Antibody substitutions against small ribosomal subunit protein bS20

A helical surface where small hydrophobic side chains lie among charged and polar ones poses a chemical problem: a binder must bury the nonpolar parts without leaving charges or hydrogen-bonding groups stranded. Here that surface belonged to small ribosomal subunit protein bS20 from Bacteria candidate phyla, and the binder was an antibody Fv. All structures and binding outcomes were estimated by computation, and none was measured.

Target sequence: MPIIKSAIKRAKQNEVRRKQLLPYRTTMKTMIRRIVDLTKAGKQDEAAKHLAETFKAIDTAAKKNIIHPKNAARKKARVARLVANTQ

Starting Fv: VH: QVQLVQSGGEVKKPGASVKVSCKASGYTSTVFFISWVRQAPGQGLEWMGWIISGVNDTKYAQKVQGRVSMTIDTHTSTANMELRSLRSDDTAVYYCAKGNFGGGSSSSDEGRIVWGQGTTVTVSS VL: DVVMTQSPLSLPVTLGQPASISCRSSQSLLNSYGINYLSWFQQRPGQSPRRLIYKGSNRDSGVPDRFSGSGSGTDFTLKISRVEAEDVGVYYCMQTIQEPLTFGGGTKVEIK

The predicted pose of the binder on its target:
């Protein structure tokens, strides 16, 4: 019975961890979407005001192991290019 | 208001390197971008590349790829462009510019384009 | 690379008269949302460049209203409604839709 109780404990800890990380994942996605939507609308100066907080949200997601550090670097480069290049 | 002050002109021999500095004064944000544009004597403007502060993300024009490095020191608010393996056709005035060339109104700090005064680099044997 | 072609290369104008500069791109500068990523720059003799127009037709802050940009896709025009002495210099179009960013060859405006 100890093996089954250990598996139940790990499953509960995994669910708690997932719920704790969801706000960070959601915040990152929301911040990126805002940059995308603003640049699509031609509002690059408005998007630029949000760039620093968007970088922070991406870096936080990487620190929490929600995304790999290389993925974080790629996401930051993409949003910066949207603000700078306005495509 | 933000001003960009560039380092002084330089005379170099072929094969040498040059570093042009560009210091921002009057305003410093946590995230900003610097483009480098050069102009050979009697010629038009040529975009060399750009760098974003905070992430040090860079993009270089293919013509200078492999010979150029762009950096930003956020403590001194100074951007640097290093061009290596100089050739006579690198003789030009080198400009730094803060801001977005393609978008944004200059009525906002993020939309305004600010240019340095230019730095003359002469490459001769 | 996107090739930008300006005409004329030299444009002598009479003070107080209109001037018009043409710019053509090798590819469309119009994005999927109807925005033209074309900028116009002015370079007065001995000075750094200055942006006049962004996104095809938007006048930058502090630019006199005698400057206007028009066109779409691959064909663009910068107009000066009444040329003043301070308008002497070289004018460049620049595409900003894709890297590398590229300038036109320039149009030299001078008073005849």

H: and L: mark the antibody's heavy and light chains, each numbered sequentially, and residues without a prefix belong to the target. Each mutant was made from and compared with the baseline, the best design up to that point. The starting Fv had no reliably predicted binding arrangement.

H:p.Asn100Gln with L:p.Ile97Gln left predicted affinity about the same. In CDR-H3, H:Gln100 lay against Val83, while L:Gln97 in CDR-L3 only grazed Thr86 and Gln87. These modest contacts brought no advantage, and the starting Fv remained the baseline.

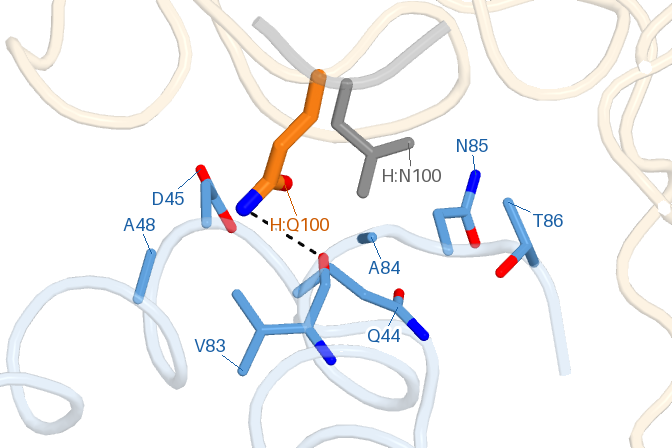
H:p.Asn100Gln is shown near target Val83 and Ala84, with the old side chain gray, the new one orange and target residues blue. These views use one predicted model apiece and draw its polar contacts as dashes; the discussion ignores those that don't recur across predictions.

L:p.Thr96Asp was expected to hurt. It put a negative charge into CDR-L3, but neither version settled convincingly on the target, so contacts could not explain the decline. It was dropped.

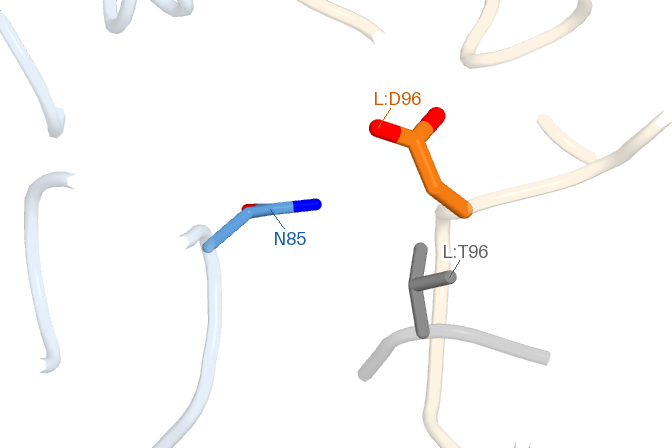
L:p.Thr96Asp is shown with target Asn85.

The combination of H:p.Asp109Ser, L:p.Glu99Ala and L:p.Leu101Arg outperformed the baseline in silico. The Fv now took up a defined position, with L:Arg101 hydrogen-bonded to the backbone of Ala84, while H:Ser109 and L:Ala99 made no consistent contact. Arginine suits the exposed carbonyls at a helix end, and removing two acids may also have helped, but the effects could not be separated. All three were carried forward.

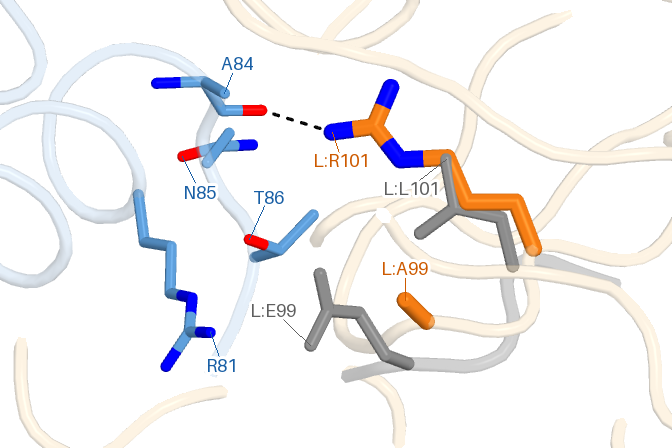
L:p.Leu101Arg and L:p.Glu99Ala are shown with target Arg81, Ala84, Asn85 and Thr86.

H:p.Val31Ile made no appreciable difference to predicted affinity. In CDR-H1, valine already rested on Leu51 and Phe55, and the longer isoleucine also reached Ala52. The hydrophobic patch accommodated the extra carbon, but the baseline kept valine.

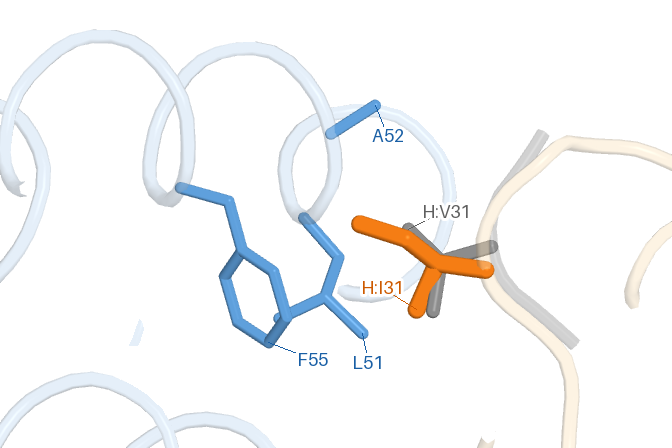
H:p.Val31Ile is shown with target Leu51, Ala52 and Phe55.

A mutant carrying L:p.Ile35Leu, L:p.Tyr37Phe and L:p.Arg101Lys was about as likely to bind as the baseline, by the model. In CDR-L1, L:Leu35 sat more firmly on Gly42, and L:Phe37, lacking the hydroxyl, exchanged a hydrogen bond to Gln44 for packing on Asn85. L:Lys101 kept the bond to the Ala84 backbone and added one to that of Asn85, suggesting that either cation could serve. H:Trp50 also gained contact with R-group atoms or neighboring parts of Arg81. None of the three was retained.

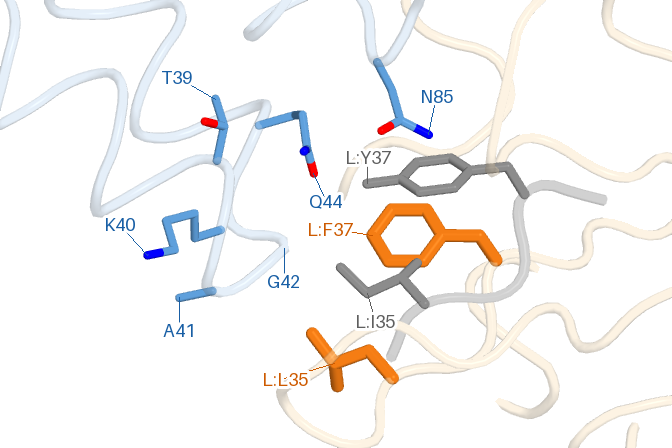
L:p.Tyr37Phe and L:p.Ile35Leu are shown with target Gly42, Gln44 and Asn85.

Predicted affinity decreased with H:p.Asp57Glu and H:p.Gly111Phe. H:Asp57 in CDR-H2 had packed against Arg81 and formed a salt bridge with it, whereas H:Gly111 had no regular partner. The mutant could no longer be placed with confidence. The longer acid may have fitted poorly, or phenylalanine may have disturbed CDR-H3, and both were discarded.

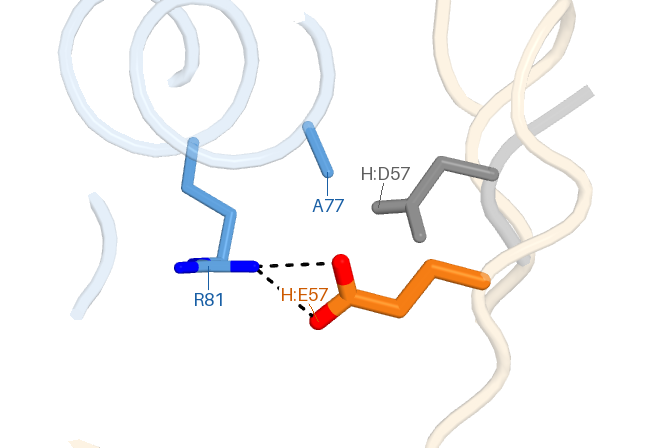
H:p.Asp57Glu is shown with target Ala77 and Arg81.

Together, H:p.Gly103Val, L:p.Lys55Ile and L:p.Thr96Ile performed on a par with the baseline in silico. H:Val103 gained packing on Gln44, and L:Ile96 used its backbone to hydrogen-bond to Asn85, which threonine had only brushed. In CDR-L2, however, L:Ile55 could not replace lysine's hydrogen bonds to Gln44 and the Gly42 backbone. Gains and losses may have cancelled, and the baseline stood.

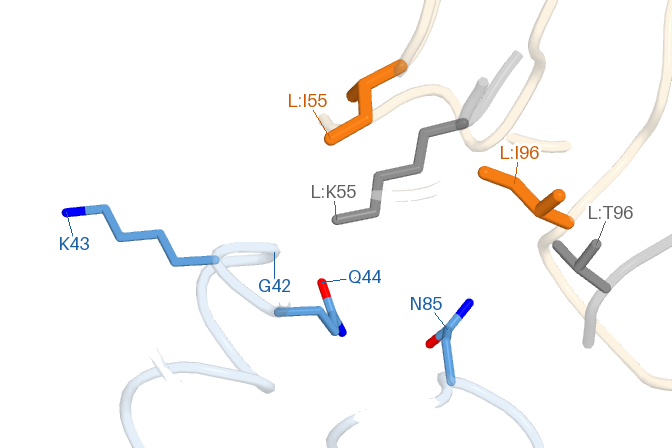
L:p.Lys55Ile and L:p.Thr96Ile are shown with target Gly42, Gln44 and Asn85.

H:p.Gly104Asp was expected neither to help nor to hurt. Where glycine had skimmed Asp45, H:Asp104 packed against it and made a backbone hydrogen bond. This also brought two negative charges together, and H:Glu110 lost contact with Ala48, which plausibly offset the gain. The substitution was not kept.

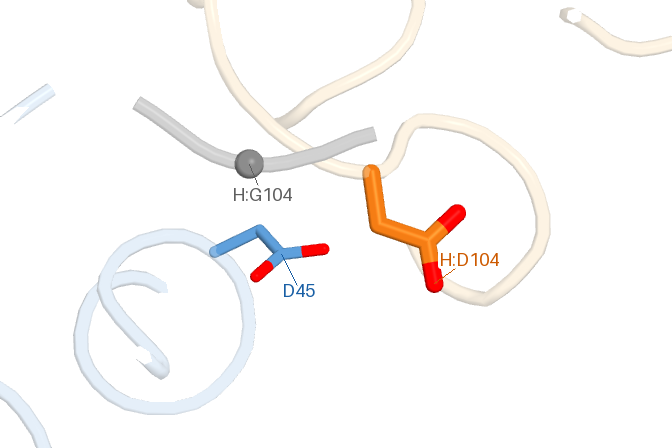
H:p.Gly104Asp is shown with target Asp45.

With H:p.Gly102Asp and L:p.Arg101Leu, the Fv was less likely to bind, by the model. H:Gly102 had made no lasting contact, but L:Arg101 had bonded to the Ala84 backbone, which a leucine side chain cannot do. The mutant lost its defined placement. This was consistent with a need for a donor at L:101, although the new acid in CDR-H3 could also have been responsible. Both were rejected.

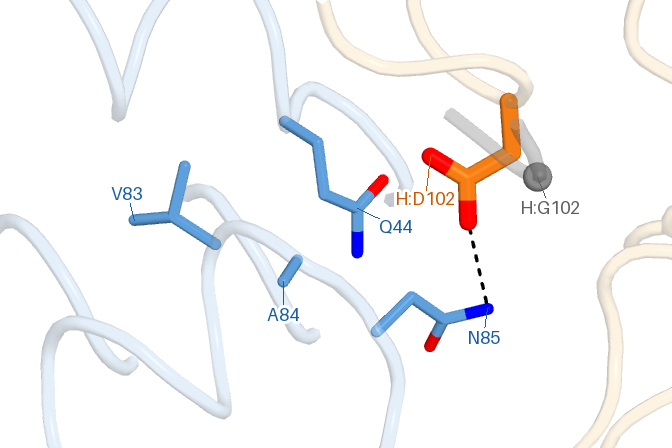
H:p.Gly102Asp is shown with target Gln44, Val83, Ala84 and Asn85.

Predicted affinity held steady after L:p.Gln98Tyr. Glutamine had been without a stable partner, and the aromatic ring made only glancing contact with Gln87, while L:Thr96 gained a backbone hydrogen bond to Asn85. The position appeared peripheral, and glutamine stayed.

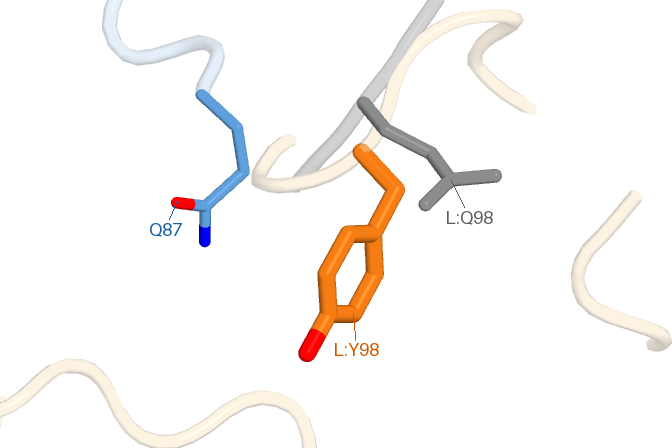
L:p.Gln98Tyr is shown with target Gln87.

H:p.Asp57Arg with H:p.Ser108Ile underperformed badly in silico. H:Ser108 had made only slight contact with Asp45, whereas H:Asp57 had been the salt-bridge partner of Arg81. No dependable complex emerged for the mutant. Reversing a charge beside Arg81 was a likely cause, though the isoleucine's share was unknown. Neither was carried forward.

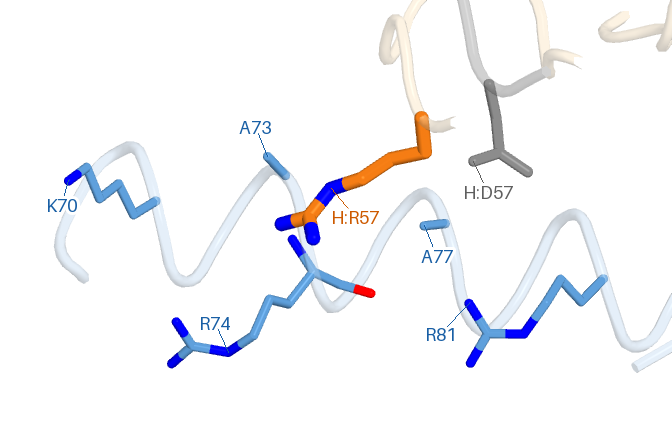
H:p.Asp57Arg is shown with target Lys70, Arg74, Ala77 and Arg81.

H:p.Phe101Leu with H:p.Ser109Tyr increased predicted affinity. Neither old CDR-H3 residue had engaged the target consistently. Now H:Leu101 covered Val83 and Ala84, while H:Tyr109 spread over Gln44, Asp45, Ala48, Val83 and Gln87 and hydrogen-bonded to Gln87. The Fv shifted, bringing H:Trp50 onto Arg81, H:Ile113 onto Gln87 and the H:Asn100 backbone into a hydrogen bond with Gln87. It gave up the H:Glu110 contact with Ala48 and the L:Tyr37 bond to Gln44. Broader coverage of the helices probably outweighed those losses, and the pair became part of the baseline.

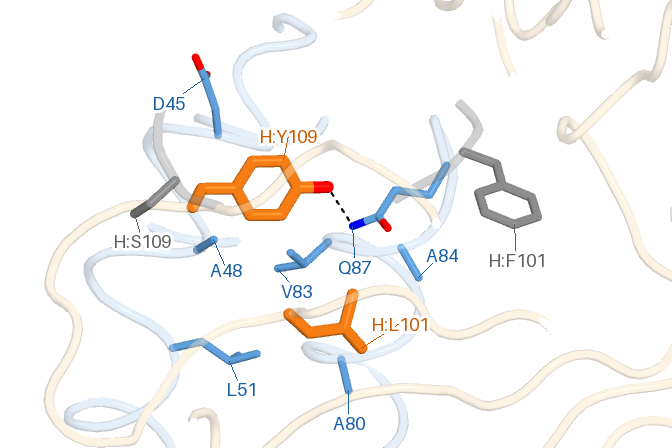
H:p.Ser109Tyr and H:p.Phe101Leu are shown with target Asp45, Ala48, Val83, Ala84 and Gln87.

H:p.Tyr109Thr lowered predicted affinity. Threonine hydrogen-bonded to Asp45, made backbone bonds to Asp45 and Gln87, and still touched Ala48, but the ring's wider packing was gone. Extra hydrogen bonds apparently could not replace that bulk, so tyrosine was retained.

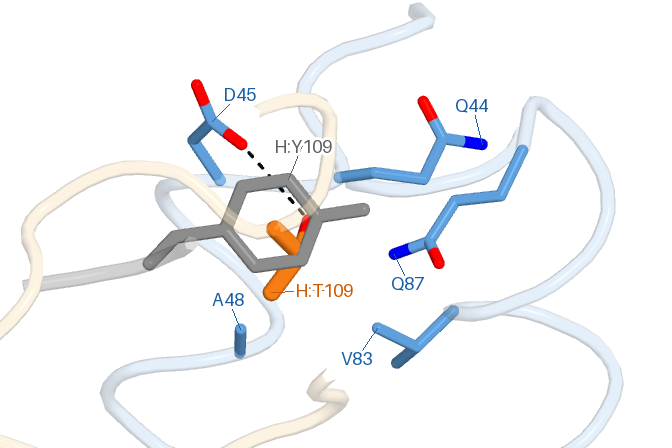
H:p.Tyr109Thr is shown with target Gln44, Asp45, Ala48, Val83 and Gln87, with the old binder laid onto the new pose.

On this baseline, H:p.Val31Ile made the Fv more likely to bind, by the model. As before, isoleucine added Ala52 to the contacts with Leu51 and Phe55. H:Glu110 also came to rest against Asp45, despite their like charges. The contacts at H:31 did not explain why a previously neutral substitution now helped, though the shifted Fv may have offered a better fit. It was adopted.

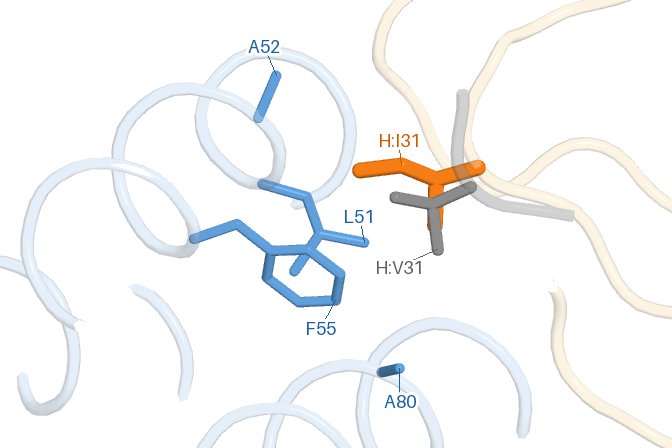
H:p.Val31Ile is shown with target Leu51, Ala52, Phe55 and Ala80.

H:p.Asn100Val with L:p.Thr96Leu was expected to hurt severely. H:Val100 lost the backbone hydrogen bond to Gln87 and scarcely reached it. L:Leu96 packed on Thr86 and Gln87 but lacked threonine's bond to the Asn85 backbone. Losing both polar links probably mattered, but since isoleucine at L:96 had been tolerated in an earlier combination, hydrophobicity there could not simply be blamed. Both were dropped.

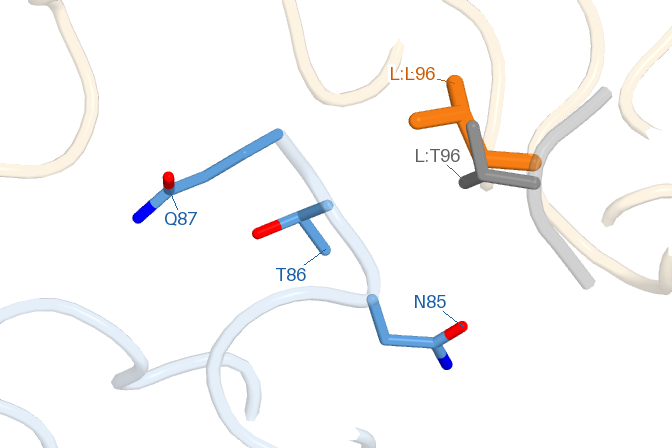
L:p.Thr96Leu is shown with target Asn85, Thr86 and Gln87.

The best design therefore carried H:p.Val31Ile, H:p.Phe101Leu, H:p.Asp109Tyr (by way of serine), L:p.Glu99Ala and L:p.Leu101Arg. It far outperformed the starting Fv in silico, although confidence in its predicted interface was only moderate.

Final Fv: VH: QVQLVQSGGEVKKPGASVKVSCKASGYTSTIFFISWVRQAPGQGLEWMGWIISGVNDTKYAQKVQGRVSMTIDTHTSTANMELRSLRSDDTAVYYCAKGNLGGGSSSSYEGRIVWGQGTTVTVSS VL: DVVMTQSPLSLPVTLGQPASISCRSSQSLLNSYGINYLSWFQQRPGQSPRRLIYKGSNRDSGVPDRFSGSGSGTDFTLKISRVEAEDVGVYYCMQTIQAPRTFGGGTKVEIK

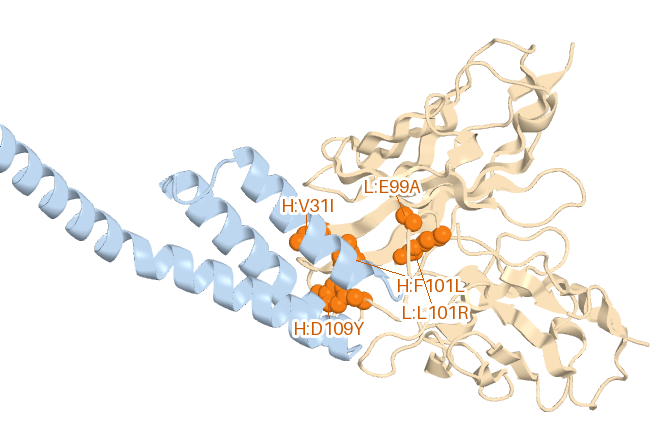
The whole final complex is shown with the target pale blue, the binder pale orange and side chains that differ from the start as orange spheres.

The predictions favored aliphatic side chains on two nonpolar patches: H:Ile31 on Leu51, Ala52 and Phe55, and H:Leu101 on Val83 and Ala84. Between the helices they preferred tyrosine to threonine at H:109, although in the final model the ring's earlier reach had narrowed to Ala48, with a backbone bond to Asp45. The target's C-terminal end was best served by hydrogen-bonding partners, with a cation at L:101 and L:Thr96 meeting its backbone and the H:Asn100 backbone meeting Gln87. The short acid H:Asp57 suited Arg81.

Less certainly, because these changes came in pairs, the predictions argued against lengthening the acid or reversing the charge at H:57, putting leucine back at L:101, or making H:100 and L:96 hydrophobic together. Aspartate was disfavored at L:96 in the starting Fv and brought no benefit at H:104, beside Asp45.